Biochemist: The target is a DUF1579 domain-containing protein from Planctomycetota, possibly just one domain of it: MNKRRTTGLKKLLLAIAAGLFIWTSAASAQDTLADLLQQTGCNWIIGKWVGETSDGQKYEIEYKWALKDHVVSVHFKGFNIEYHGIIFYKADAEEVVQIGVDNNGGNGKGTWVAENGKAVWRNEVPGEYGEVNRMGFVYTKIDAQTMKADVHGMDEYGELSEEPVGTLEYKRQKTQPKKTAATTTQQ

The starting design is a 68-residue minibinder: MTYFERLMKEGNERVEAKAREKAKGKLSPEETEKEVEIAKEVFTIKAIAYVQTGQYNALEELADTLVD

Folding the sequences together gives this model.
Amino acid sequence: MNKRRTTGLKKLLLAIAAGLFIWTSAASAQDTLADLLQQTGCNWIIGKWVGETSDGQKYEIEYKWALKDHVVSVHFKGFNIEYHGIIFYKADAEEVVQIGVDNNGGNGKGTWVAENGKAVWRNEVPGEYGEVNRMGFVYTKIDAQTMKADVHGMDEYGELSEEPVGTLEYKRQKTQPKKTAATTTQQ
Amino acid sequence: MTYFERLMKEGNERVEAKAREKAKGKLSPEETEKEVEIAKEVFTIKAIAYVQTGQYNALEELADTLVD
Repeated sequence: MNKRRTTGLKKLLLAIAAGLFIWTSAASAQDTLADLLQQTGCNWIIGKWVGETSDGQKYEIEYKWALKDHVVSVHFKGFNIEYHGIIFYKADAEEVVQIGVDNNGGNGKGTWVAENGKAVWRNEVPGEYGEVNRMGFVYTKIDAQTMKADVHGMDEYGELSEEPVGTLEYKRQKTQPKKTAATTTQQ
Repeated sequence: MTYFERLMKEGNERVEAKAREKAKGKLSPEETEKEVEIAKEVFTIKAIAYVQTGQYNALEELADTLVD
């Protein structure tokens, strides 16, 4: 067997690592994103969440329905970063996908999978010099008002590092009631 | 170790060294360790915010600027 050296044509478009981790999901082509959140017990992530560093710097993330049952919007703000994304179910690939862009044009693409009652976001960001930053965010509901995101390095096979590199702690921000009594009509 | 993990480790080391130098002669040992942990936490959280949105180059700049 001899060495080929040449143009072992690289298809950089193959983001297949995310697909390997969908195997644990029981999703079907007829499910909506809302169905999947219900089935996996991850509805709790919907809402607005605020964290704060020990020196008082605030950051926030909001997950809210942008298109009923089908699209969740993601909005992060903090440290002069603003990011907008969407989460949706790709029925043809049977995977939940997040795409988005920040206030400097930076972007990434990733997938969501529910694992052991936690919501796991695996994200890949292409680098300028052929590097690919891979990370996994493991969201855990601590209680109805509190979640954490444990952030891990991730290898090219989607395996998360044993130890997180850091943790974001978030407290749920209650939605401000606006004309809620007028829309409730509880009679 | 991934590039992200290496940047985090190196950034934390630089931030720790800077925090200890700033505390030298001004804080007790207990106060110094507290300030070091705060500085490392702040670096870590900012770094995560930068990379989760795809600001790869900004992460490198963050690690560089935390030492001066």

How does it sit?

Structural biologist: Its second helix lies across the target's strands, with binder I48 and Q52 against a hydrophobic patch around target F137. Binder E41 and T53 hydrogen-bond to target S54 and D102, respectively, while the first helix rests near target V165. All structures and binding changes here are computational predictions, not observations.

Biochemist: What does F4Y+K46H+Q52Y+N57Y do to the binder?

Structural biologist: Predicted binding is far weaker. Binder Y4 loses target V151 and V165, while H46, Y52 and Y57 give up hydrogen bonds to target Q57, N123 and E128, respectively. Any of these losses could contribute.

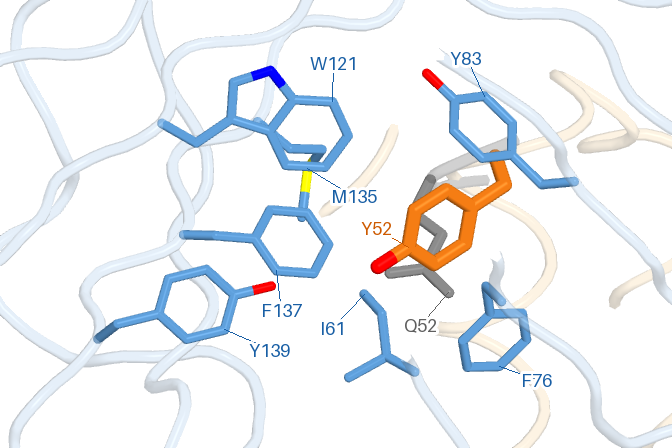
Q52Y near target F76, Y83 and W121, with the old side chain gray, the new one orange and target residues blue. In every panel, a dashed line is a polar contact in that particular model; the discussion ignores those that don't recur across predictions.

Biochemist: And I48V, in the second helix?

Structural biologist: It scores below the running best, still the starting design. Valine keeps target F137, V151 and L168 but no longer reaches G166. Being a carbon smaller, it probably fills this hydrophobic patch less well.

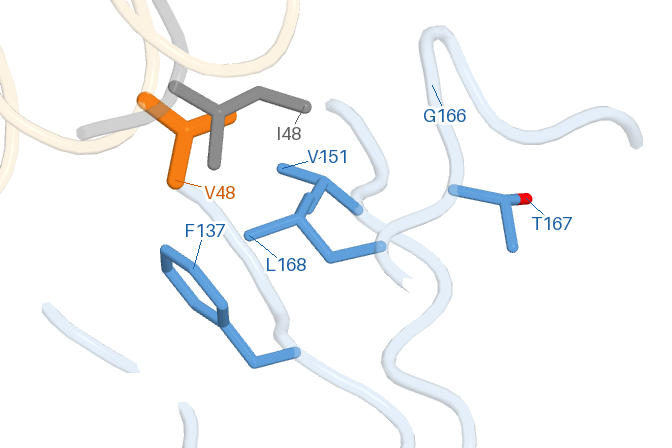
I48V among target F137, V151, G166 and L168.

Biochemist: What about T53R, at that helix's end?

Structural biologist: The predicted effect is negative. Arginine forms a salt bridge with target D102 and a hydrogen bond to N103, but loses Y83, and binder I48 slips off target G166 and L168. Accommodating the long side chain may cost more than the charge pairing returns.

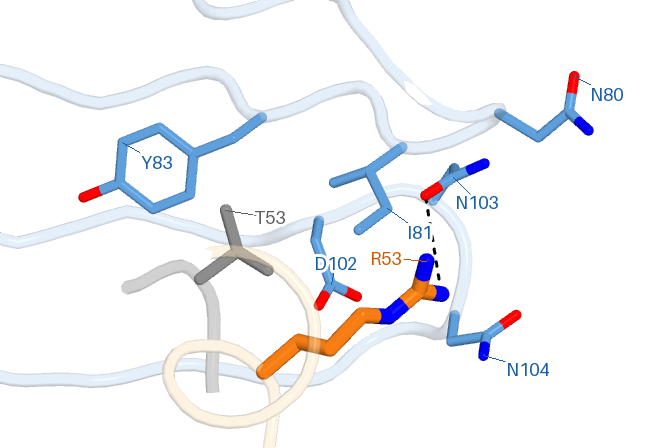
T53R beside target I81, Y83, D102 and N103.

Biochemist: How does Q52M fare?

Structural biologist: Predicted binding is essentially unchanged, so glutamine stays. Methionine keeps target F76, W121 and F137 and adds Y83, though neighboring binder residues lose contacts. The hydrogen bond to target N123 survives, since it comes from the binder's backbone.

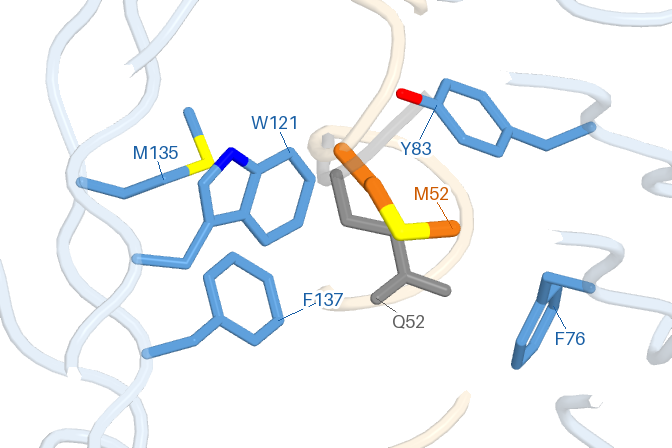
Q52M among target F76, Y83, W121 and F137.

Biochemist: And E41F, earlier in that helix?

Structural biologist: That scores far below the running best. Glutamate hydrogen-bonds to both the side chain and backbone of target S54, which a phenyl ring cannot do. The mutant's placement is too uncertain to say where the ring goes.

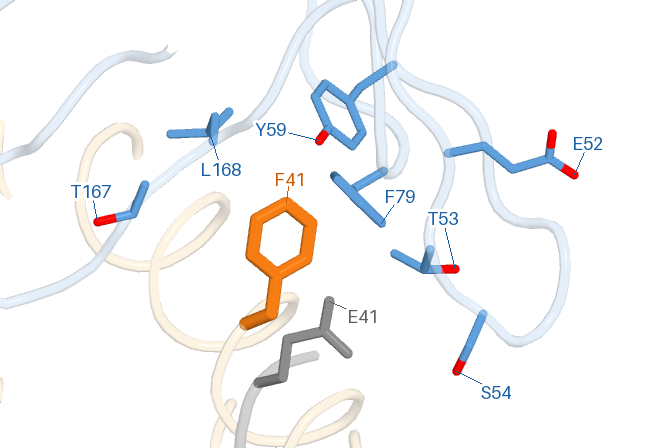
E41F near target T53 and S54.

Biochemist: What happens with F4L, in the first helix?

Structural biologist: Predicted binding is stronger, making this the running best. Leucine leaves target M135 and V151, keeps V165 and picks up G153. Binder T2 now meets target G153 and M154, and binder E5 shifts from target G153 to S161. The smaller side chain may let the helix settle more comfortably.

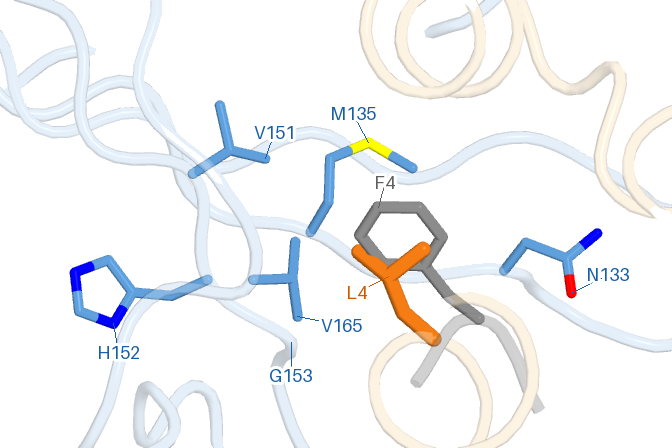
F4L near target M135, V151, G153 and V165.

Biochemist: What does K46Q do on that background?

Structural biologist: It scores level with the running best and is not kept. Like lysine, glutamine hydrogen-bonds to target Q57 and leans against F79, so the positive charge appears dispensable.

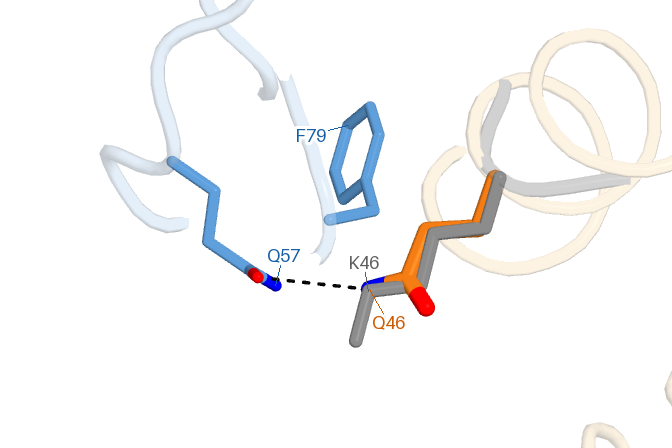
K46Q beside target Q57 and F79.

Biochemist: And T53G?

Structural biologist: The predicted effect is positive, and it joins F4L in the running best. Threonine's hydrogen bond to target D102 and contact with Y83 disappear, and glycine only grazes the surface. However, binder G54 gains a backbone hydrogen bond to target N133, and binder A49 moves from target F79 to I81. Together with the arginine result, this suggests that the helix end benefits from less bulk or more backbone freedom.

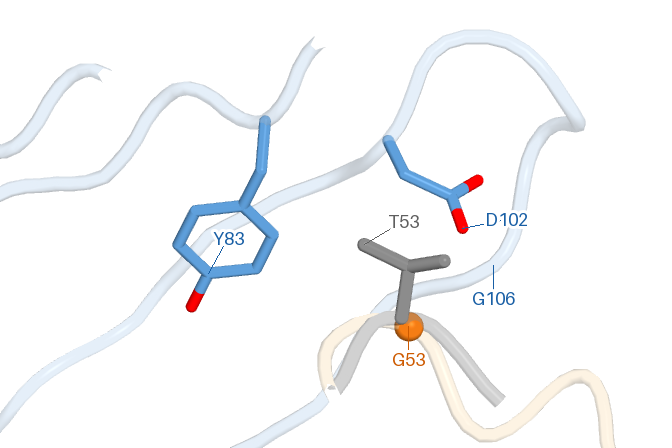
T53G near target Y83, D102 and G106.

Biochemist: How about Y3P+I45K+K46Q+Y56F?

Structural biologist: This mutant scores above the running best, and all four mutations carry forward. Binder K45 loses isoleucine's contact with target Y59 but keeps T53, F79 and L168 and adds a salt bridge to E169. Lysine's hydrocarbon stem and charged tip plausibly suit that mixed surface.

Binder Q46 restores a hydrogen bond to target Q57 that had lapsed. Binder F56 stays against target N133 and M135, without tyrosine's hydrogen bond to the R134 backbone. Binder Y3 only brushed the target, and proline makes no lasting contact. No single mutation can take the credit.

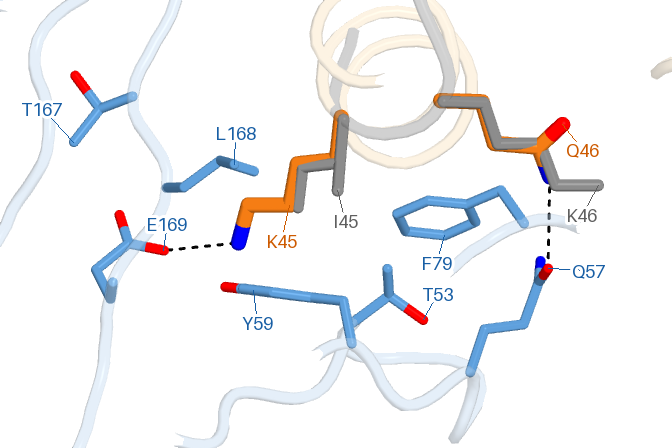
I45K and K46Q near target Q57, F79, L168 and E169.

Biochemist: What follows from F56G, in the third helix?

Structural biologist: Predicted binding is weaker. The ring's contacts with target N133 and M135 vanish, and binder V51 loses target F137. Despite some new contacts elsewhere, the ring seems useful for covering this edge of the site, and glycine may also loosen the helix.

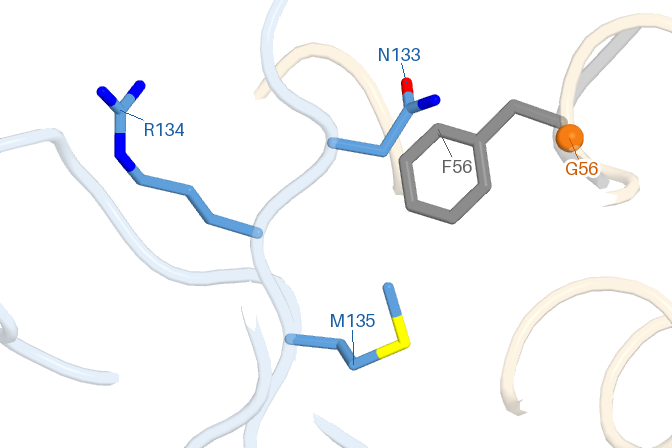
F56G beside target N133, R134 and M135.

Biochemist: And E41D?

Structural biologist: The predicted effect is neutral, so glutamate stays. Aspartate loses touch with target T53 but preserves the hydrogen bonds to S54. The shorter acid apparently reaches far enough.

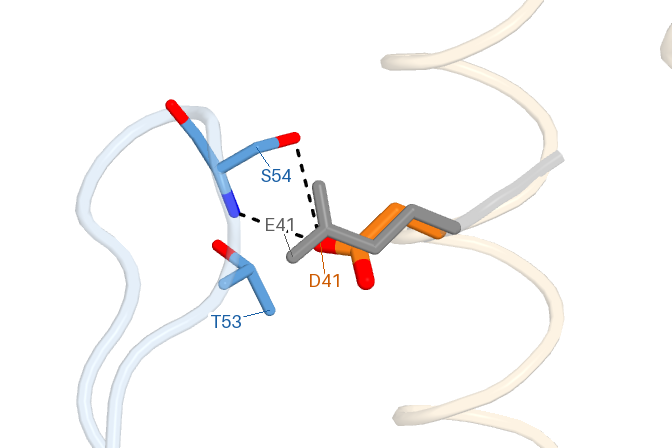
E41D beside target T53 and S54.

Biochemist: What does Q52M do in the current background?

Structural biologist: Again it scores about the same and is left out. Both residues touch target F76, Y83, W121 and F137 and make the backbone bond to N123. Their similar length and flexibility may matter more than polarity.

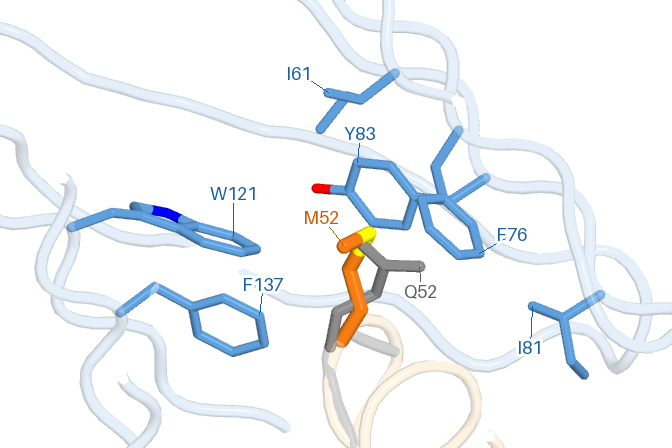
Q52M surrounded by target F76, Y83, W121 and F137.

Biochemist: And E5D, in the first helix?

Structural biologist: Predicted binding holds steady, and glutamate remains. Aspartate trades contacts with target S161 and V165 for a hydrogen bond to S161, apparently an even exchange.

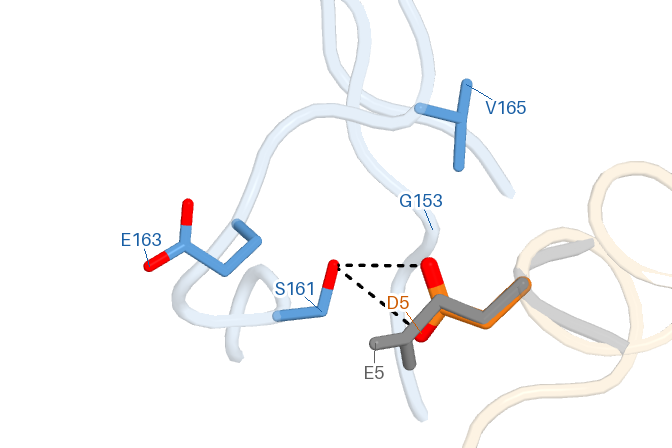
E5D near target S161 and V165.

Biochemist: What about R14K, further along?

Structural biologist: It makes no real difference to predicted binding and is not adopted. Neither side chain consistently touches the target, and the charge is conserved.

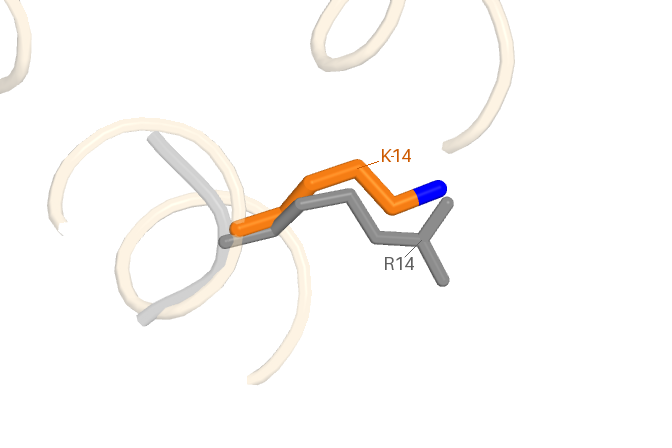
R14K, with no target residue close enough to be drawn.

Biochemist: And E41R?

Structural biologist: That scores below the running best. Arginine has no stable hold on the target, losing the T53 contact and the hydrogen bonds to S54. Taken with phenylalanine and aspartate, this suggests that the S54 loop prefers a hydrogen-bond acceptor.

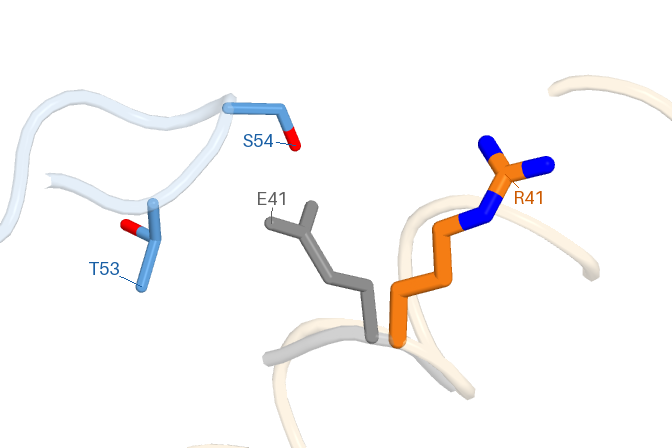
E41R near target T53 and S54.

Biochemist: Which design comes out best overall?

Structural biologist: The one carrying Y3P+F4L+I45K+K46Q+T53G+Y56F. Its predicted binding is far stronger than the starting design's, and its interface is modelled with confidence.

Its sequence is: MTPLERLMKEGNERVEAKAREKAKGKLSPEETEKEVEIAKEVFTKQAIAYVQGGQFNALEELADTLVD

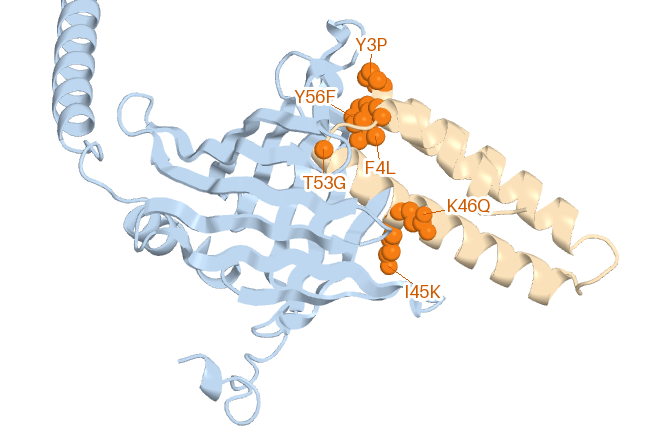
The final complex, with the target pale blue, the binder pale orange and side chains that differ from the start as orange spheres.

Biochemist: So what does this target want from a binder?

Structural biologist: The predictions favor a helix anchored by isoleucine at binder position 48, against target F137, V151 and L168, and by glutamine or methionine at 52, among the target's aromatics. Around that core, they favor an acid at binder 41 for target S54, leucine at 4 near target V165, glycine at 53, and a ring at 56 over target M135. Lysine at binder 45 pairs with target E169, though its benefit is never isolated. Binder positions 5, 14 and 46 tolerate the modest swaps tried.

They disfavor shrinking binder 48 to valine, stripping the ring from 56, placing arginine at 53, and replacing the acid at 41 with phenylalanine or arginine.